Student: How does a binder grip a surface where acidic side chains lie among tyrosines and other greasy groups? That is the problem at this site on a methyltransferase family protein.

The target: MKEDVKVSQMDKEHLRLIRKNVSDFIEKCALKYDKQGTYLLDIAPQDYEGAIAFFKETNVYTLDINPEAEADYTVDICQNSEELIDDNYFDYILCTEVLEHTLNPFSAIKEINRILKPGGLVFITVPFNFRIHGPLPDCWRFTEYGLKELLKKFTIKSLEKIETADRDLMPIHYRVIAKKEEC

The starting minibinder: MIRFKAYALNKDGELVEAEVEADVSDPSLSEAERIQKVARAIQIALREADGSPPPPEQQRFIRETARRALQ

Here is the predicted structure of the unmutated complex.
Amino acid sequence: MKEDVKVSQMDKEHLRLIRKNVSDFIEKCALKYDKQGTYLLDIAPQDYEGAIAFFKETNVYTLDINPEAEADYTVDICQNSEELIDDNYFDYILCTEVLEHTLNPFSAIKEINRILKPGGLVFITVPFNFRIHGPLPDCWRFTEYGLKELLKKFTIKSLEKIETADRDLMPIHYRVIAKKEEC
Amino acid sequence: MIRFKAYALNKDGELVEAEVEADVSDPSLSEAERIQKVARAIQIALREADGSPPPPEQQRFIRETARRALQ
């Protein structure tokens, strides 16, 4: 991640797989859910193509903690931002490669739940078997059990992972679709 | 302290006006941080005037208003 950091061939391959899995996931979500009249918040798209590259009919807006990103909202997703974003506003939230970089992922999920419409969907990706990476800080590696606990206020519609070759119980990357309860 | 009028459309498409004050005197703030501080003050003032926060469609316009207020 820094130019003077030693990077193994495994690290390069895992990064490639993760980036492909993120892009494939967003495309899959768009093929199923892209719809005129819906609203999507894309959290911290940064180096990724983001939802705007795949959702053609959905209204896509961005959120980032970094003011240099010039997102539609400059806020910390770990904080309640009710002065800026109403409860129950978005049909979808894209949260790819975000939670591991938050200081409080439970607070981030709570805010995501607040701003999603009832029945709305959050699309999440996080790494597991991958080195510490930027943007810093990089605080967390979640297993499926941690993701289930984070998302206990949601119904998990799918939870998928990529395995590390020849290493059981060492997934490289998770992708999750979770639905906010209807009431 | 800077003071100015700001405008945005609310979620119903109606024009909302508010008087805005923002303290941008902290020399440690970057230009992007100053712009965002003023944009936040605009958003809060418009929310108070209307009762609802400006919708996502207005957020880039509010940031540009903040940038102009600082020049």

Tutor: It has to suit both chemistries, here using two helices and the loop between them. All structures and outcomes we discuss are computed, not measured.

Student: The first trial is E33M, R60K and R67Y. Glu33 grazes the target's Pro67, while Arg60 and Arg67 form salt bridges with its Asp72 and Glu70.

Tutor: Computed binding goes down. Lys60 hardly reaches Asp72, and Met33 and Tyr67 make no lasting contact. The lost salt bridges are the likely cost, and the start remains the running best.

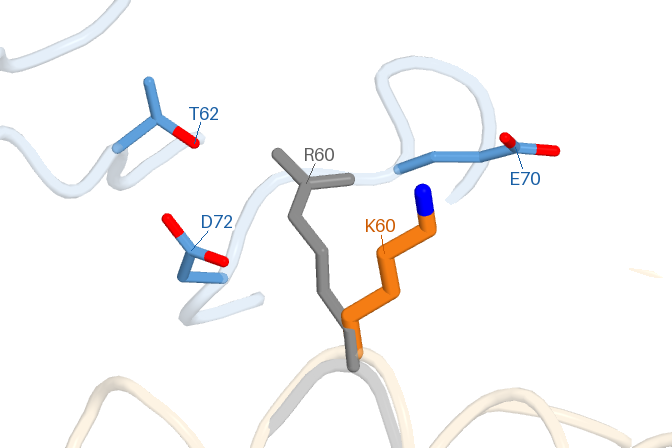
R60K near the target's Thr62, Glu70 and Asp72, with the old side chain gray, the new one orange and target residues blue. These views use one predicted model apiece and draw its polar contacts as dashes; the text follows the consensus of the predictions, so the two can differ.

Student: What about E33D, P56S and R60P? Besides the Glu33 and Arg60 contacts, this involves Pro56, nestled against the target's Tyr61, Tyr73, Tyr89 and Phe90.

Tutor: Computed binding drops sharply, with no reliable placement of the binder. Serine offers aromatic rings little surface, and proline at 60 removes a charge and may distort the second helix.

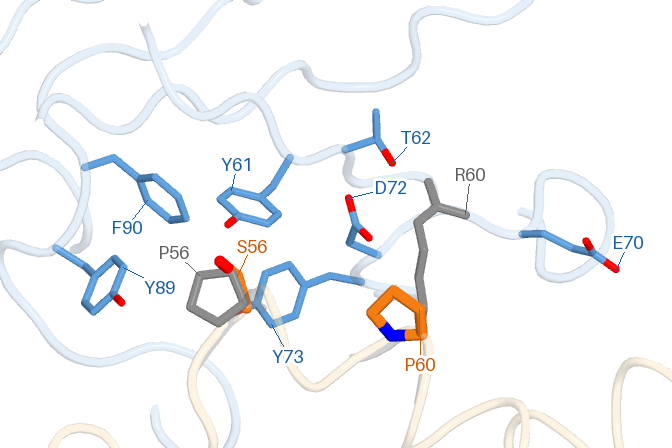
P56S and R60P, overlaid on the earlier pose, near the target's Tyr61, Asp72, Tyr89 and Phe90.

Student: Next come A32D, R40K and R63D. Ala32 touches the target's Pro67 and Glu68, Arg40 pairs with its Glu83 and touches Leu84, and Arg63 hydrogen-bonds to its backbone at Glu70 and Ala71.

Tutor: Again computed binding falls a long way, and the docking is uncertain. Both new aspartates would face acidic neighbors, so repulsion is plausible.

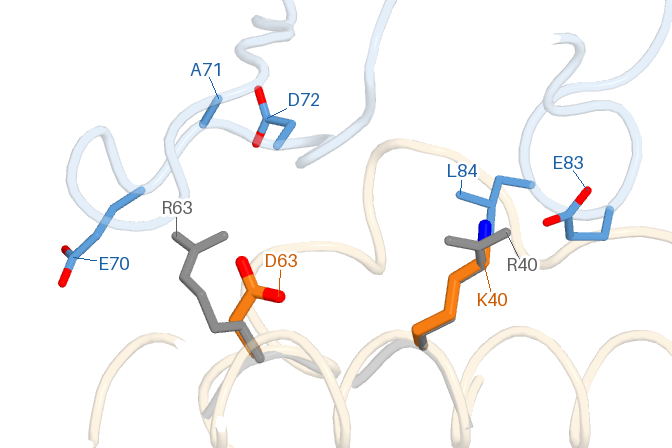
R40K and R63D, overlaid on the earlier pose, near the target's Glu70, Ala71, Glu83 and Leu84.

Student: And E33D, Q59K and R63E? Gln59 rests on the target's Asp72 and Tyr73, with Glu33 and Arg63 as before.

Tutor: The result is a large fall in computed binding and no trustworthy pose. Glutamate probably cannot replace Arg63, since it has no side-chain hydrogen to donate to backbone carbonyls.

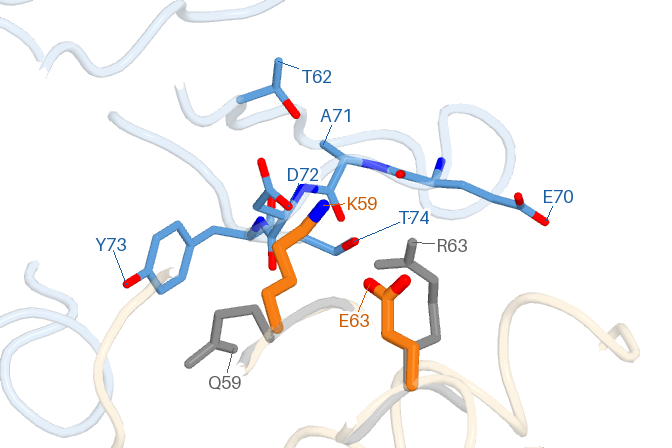
Q59K and R63E, overlaid on the earlier pose, near the target's Ala71, Asp72 and Tyr73.

Student: Take E57D, R60E and R63Y. Glu57 hydrogen-bonds to the target's Tyr39 and touches Tyr61, and both arginines meet its Glu70 to Asp72 stretch.

Tutor: Computed binding goes far down, leaving the pose unresolved. Removing both positive charges and putting an acid opposite Asp72 could explain it.

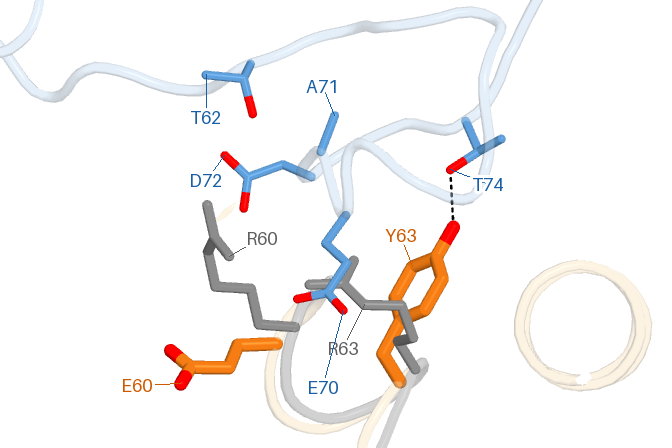
R63Y and R60E near the target's Glu70, Ala71 and Asp72.

Student: How about K11L, A32I and E57G? Lys11 just brushes the target's Asp86, Ala32 sits on its Pro67 and Glu68, and Glu57 meets Tyr39 and Tyr61.

Tutor: Down goes computed binding. Leu11 reaches the target's Tyr89 and Ile32 keeps alanine's partners, but Gly57 only skims Tyr61. Glycine may loosen the start of the second helix, though its effect isn't isolated.

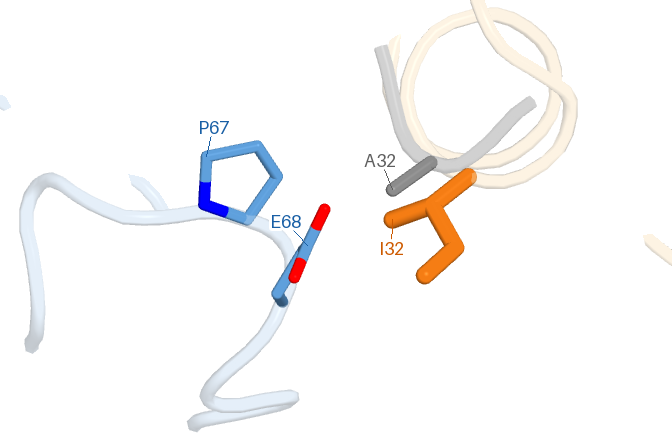
A32I beside the target's Pro67 and Glu68.

Student: Then P53A, P56K and R63G? Loop residue Pro53 lies on the target's Leu84 and Asp86, Pro56 on its aromatic cluster, and Arg63 against its backbone.

Tutor: Computed binding declines steeply, and no dependable complex emerges. Losing two rigid rings and a hydrogen-bond donor probably weakens several attachment points together.

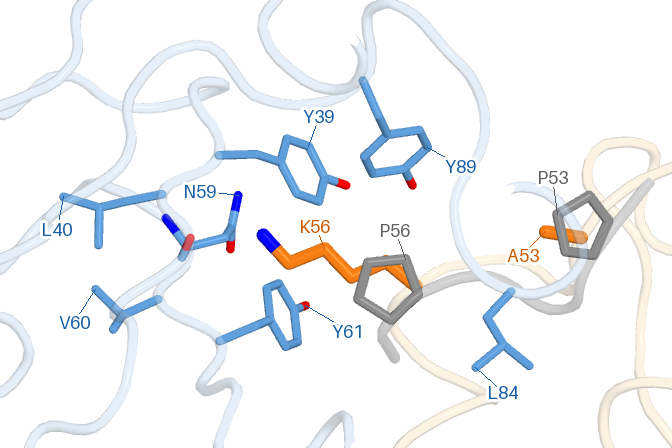
P56K and P53A, overlaid on the earlier pose, near the target's Tyr39, Tyr61, Leu84 and Tyr89.

Student: What of Q36F, I44H and P56L? Gln36 hydrogen-bonds to the target's Thr74, Ile44 grazes its Glu83, and Pro56 meets the aromatics.

Tutor: They send computed binding far down, without a credible pose. Phenylalanine cannot make that hydrogen bond, and leucine, though greasy, may fit the cluster less well than proline.

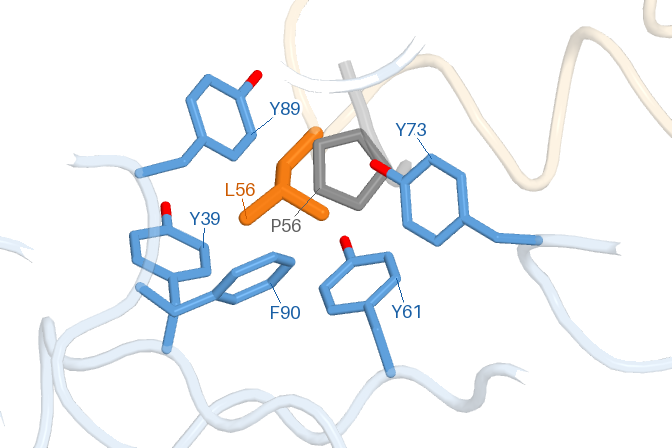
P56L near the target's Tyr61, Tyr73, Tyr89 and Phe90.

Student: Now Q36R, P53L and P56R, replacing the partners of the target's Thr74, Leu84 and aromatic cluster.

Tutor: The loss in computed binding is large, and the binder's position is unclear. Arginine might seem suited to an acidic target, but these spots probably favor more compact side chains.

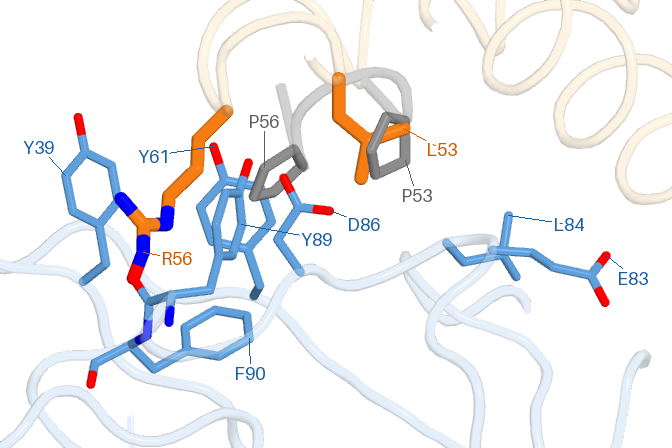
P56R and P53L near the target's Tyr61, Leu84, Asp86 and Tyr89.

Student: And E33D, R60E and R67K? The old residues graze the target's Pro67 and pair with its Asp72 and Glu70, respectively.

Tutor: Computed binding plunges, with no convincing pose. Lys67 keeps its charge, but Glu60 would likely repel Asp72. The start is still the running best.

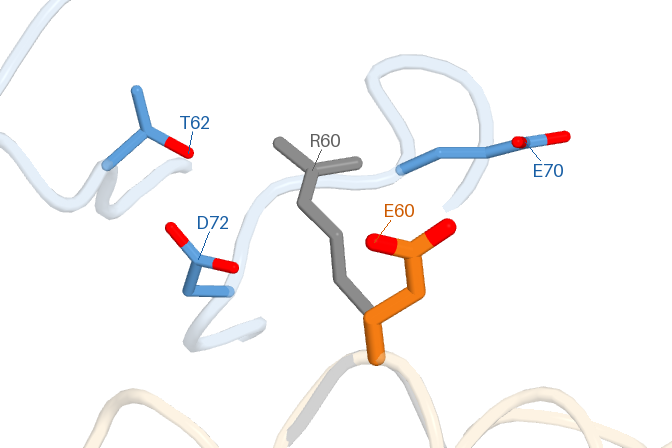
R60E near the target's Thr62, Glu70 and Asp72.

Student: What happens with Q36E, I44V and F61K? Gln36 bonds to the target's Thr74, Ile44 brushes its Glu83, and the binder's Phe61 has no stable contact.

Tutor: Computed binding goes up, making this the running best. Glu36 keeps the hydrogen bond and adds contact with the target's Pro67, Val44 settles against Glu83, and Lys61 stays clear. Closer packing along the first helix may be responsible, but no single edit can take the credit.

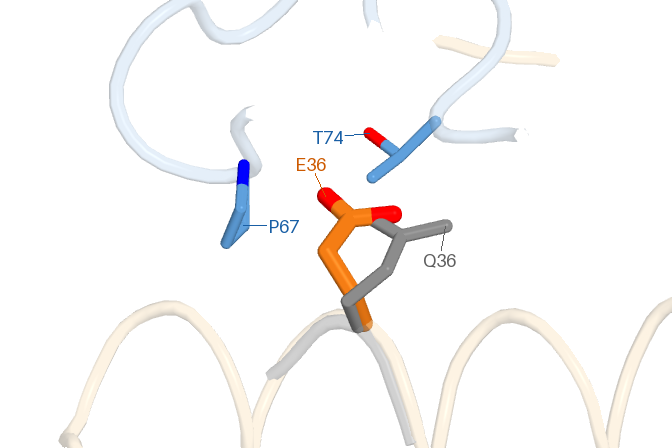
Q36E beside the target's Pro67 and Thr74.

Student: On that design, consider Q43M, Q59I and R68E. Gln43 touches the target's Leu84, Gln59 its Asp72 and Tyr73, and the binder's Arg68 nothing consistently.

Tutor: Computed binding rises, and all three edits join the running best. Met43 stays on Leu84, Ile59 adds Tyr61, and the binder's Glu68 makes no steady contact. Nonpolar side chains plausibly suit these greasy partners better than amides. Elsewhere, Ser30 gains a hydrogen bond to the target's Glu68 and Arg60 one to its Val60 backbone, while Ala32, Pro56 and Glu57 lose some packing.

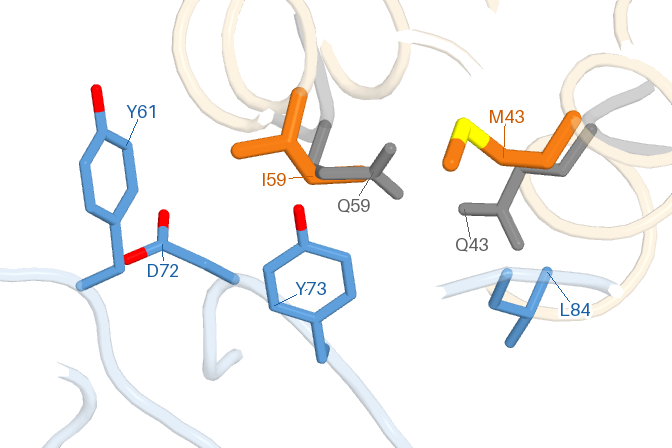
Q59I and Q43M near the target's Tyr61, Asp72, Tyr73 and Leu84.

Student: Then A39V, I42V and E57P? Ala39 and Ile42 make no regular contact, while Glu57 touches and hydrogen-bonds to the target's Tyr39.

Tutor: Up goes computed binding, so this becomes the running best. Pro57 rests on Tyr39 without the hydrogen bond, and neither valine engages the target. Ala32 regains the target's Pro67, and Arg63 gains a bond to its Asp72 backbone. Proline may steady the start of the helix, but the contacts don't settle the cause.

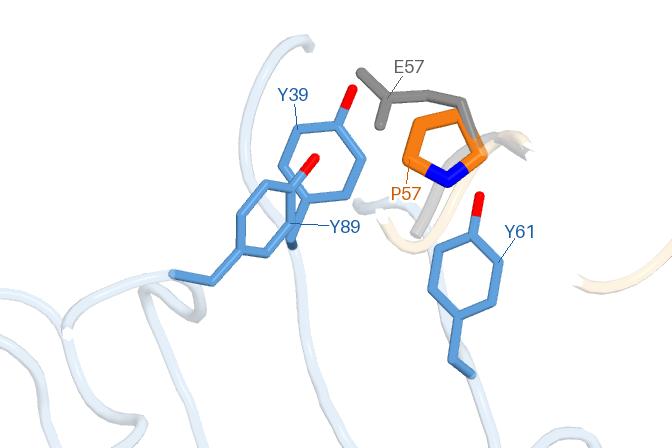
E57P near the target's Tyr39, Tyr61 and Tyr89.

Student: What about S30T, P54F and R63Q? Ser30 bonds to the target's Glu68, Pro54 skims its Leu84, and Arg63 bonds to its Ala71 and Asp72 backbone and leans on Asp72.

Tutor: Computed binding goes down heavily. Thr30 and Gln63 keep the hydrogen bonds, and the Phe54 backbone adds one to the target's Tyr89. However, Gln63 lacks arginine's charge and packing, and Pro53 slips off the target's Glu83 and Leu84. Those losses probably outweigh the gains, including a salt bridge from Arg47 to the target's Asp86.

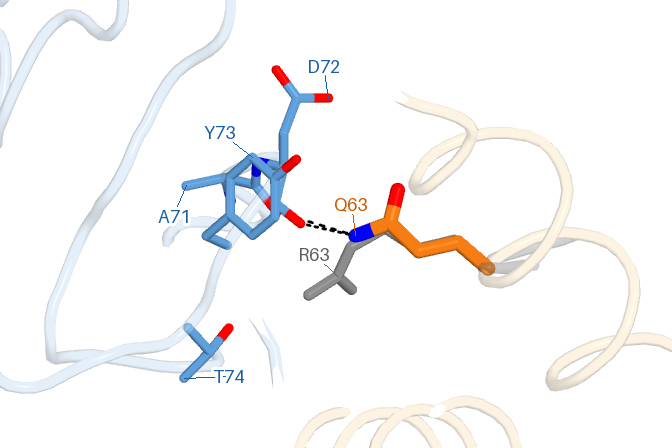
R63Q near the target's Ala71, Asp72, Tyr73 and Thr74.

Student: And A32E, P53G and P56L? Ala32 touches the target's Pro67 and Glu68, Pro53 its Glu83 through Asp86, and Pro56 its Tyr61, Tyr89 and Phe90.

Tutor: There is a steep drop in computed binding. Glu32 keeps its contacts but sits close to the target's acidic Glu68 and Glu70, Gly53 loses hold, and Leu56 only brushes Tyr89. Repulsion and lost packing probably both contribute.

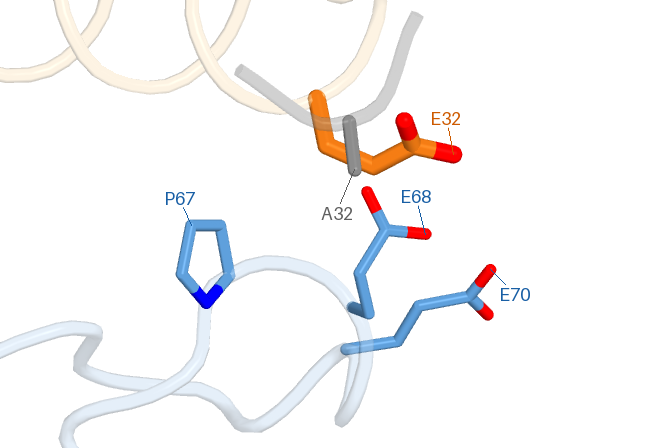
A32E near the target's Pro67, Glu68 and Glu70.

Student: How do E36D, M43L and I59F fare? Glu36 meets the target's Pro67 and Thr74, Met43 its Leu84, and Ile59 its Tyr61, Asp72 and Tyr73.

Tutor: Computed binding sinks substantially. The shorter Asp36 keeps Thr74 but misses Pro67, Leu43 stays on Leu84, and Phe59 loses Tyr61. Val44 also leaves Glu83, and Arg63 loses its bond to the Asp72 backbone. Length and shape seem to matter even when the chemistry is similar.

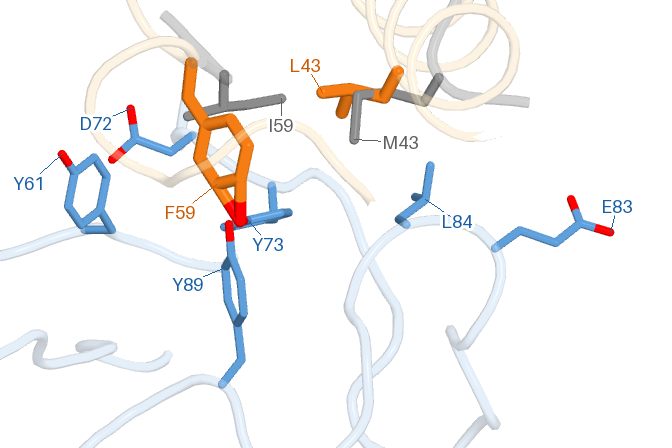
I59F and M43L near the target's Tyr61, Asp72, Tyr73 and Leu84.

Student: Which design is best overall?

Tutor: The one carrying Q36E, A39V, I42V, Q43M, I44V, E57P, Q59I, F61K and R68E. Its computed binding is far above the start's, and its interface is predicted with confidence.

Its sequence: MIRFKAYALNKDGELVEAEVEADVSDPSLSEAERIEKVVRAVMVALREADGSPPPPPQIRKIRETAREALQ

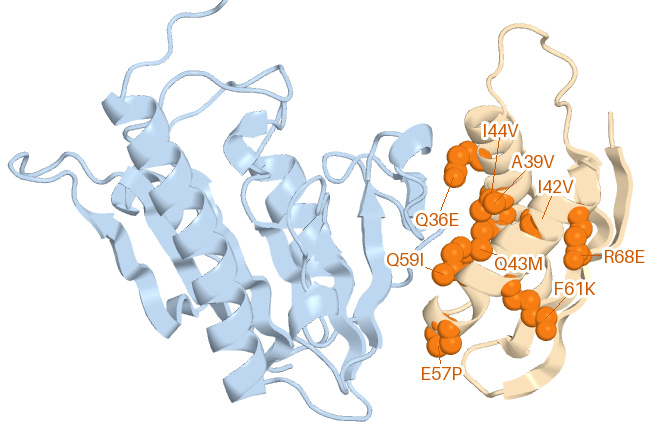
The whole final complex, with the target pale blue, the binder pale orange and side chains that differ from the start as orange spheres.

Student: So what does this target want from a binder?

Tutor: The predictions favor compact nonpolar groups on its greasy patches and arginines at its acids. The binder's Pro53 covers the loop around Leu84, with Met43 on that leucine too, while Pro56, Pro57 and Ile59 meet the aromatic residues. Arg40 pairs with the target's Glu83, Arg60 pairs with Asp72, and Arg63 bonds to the nearby backbone. Glu36 has the reach to touch both Thr74 and Pro67.

Because the edits come in groups, individual preferences are inferences. Even so, the predictions argue against acids at binder positions 32, 60 and 63, against replacing Pro53, Pro56, Arg60 or Arg63, and against assuming that a similar side chain will fit equally well.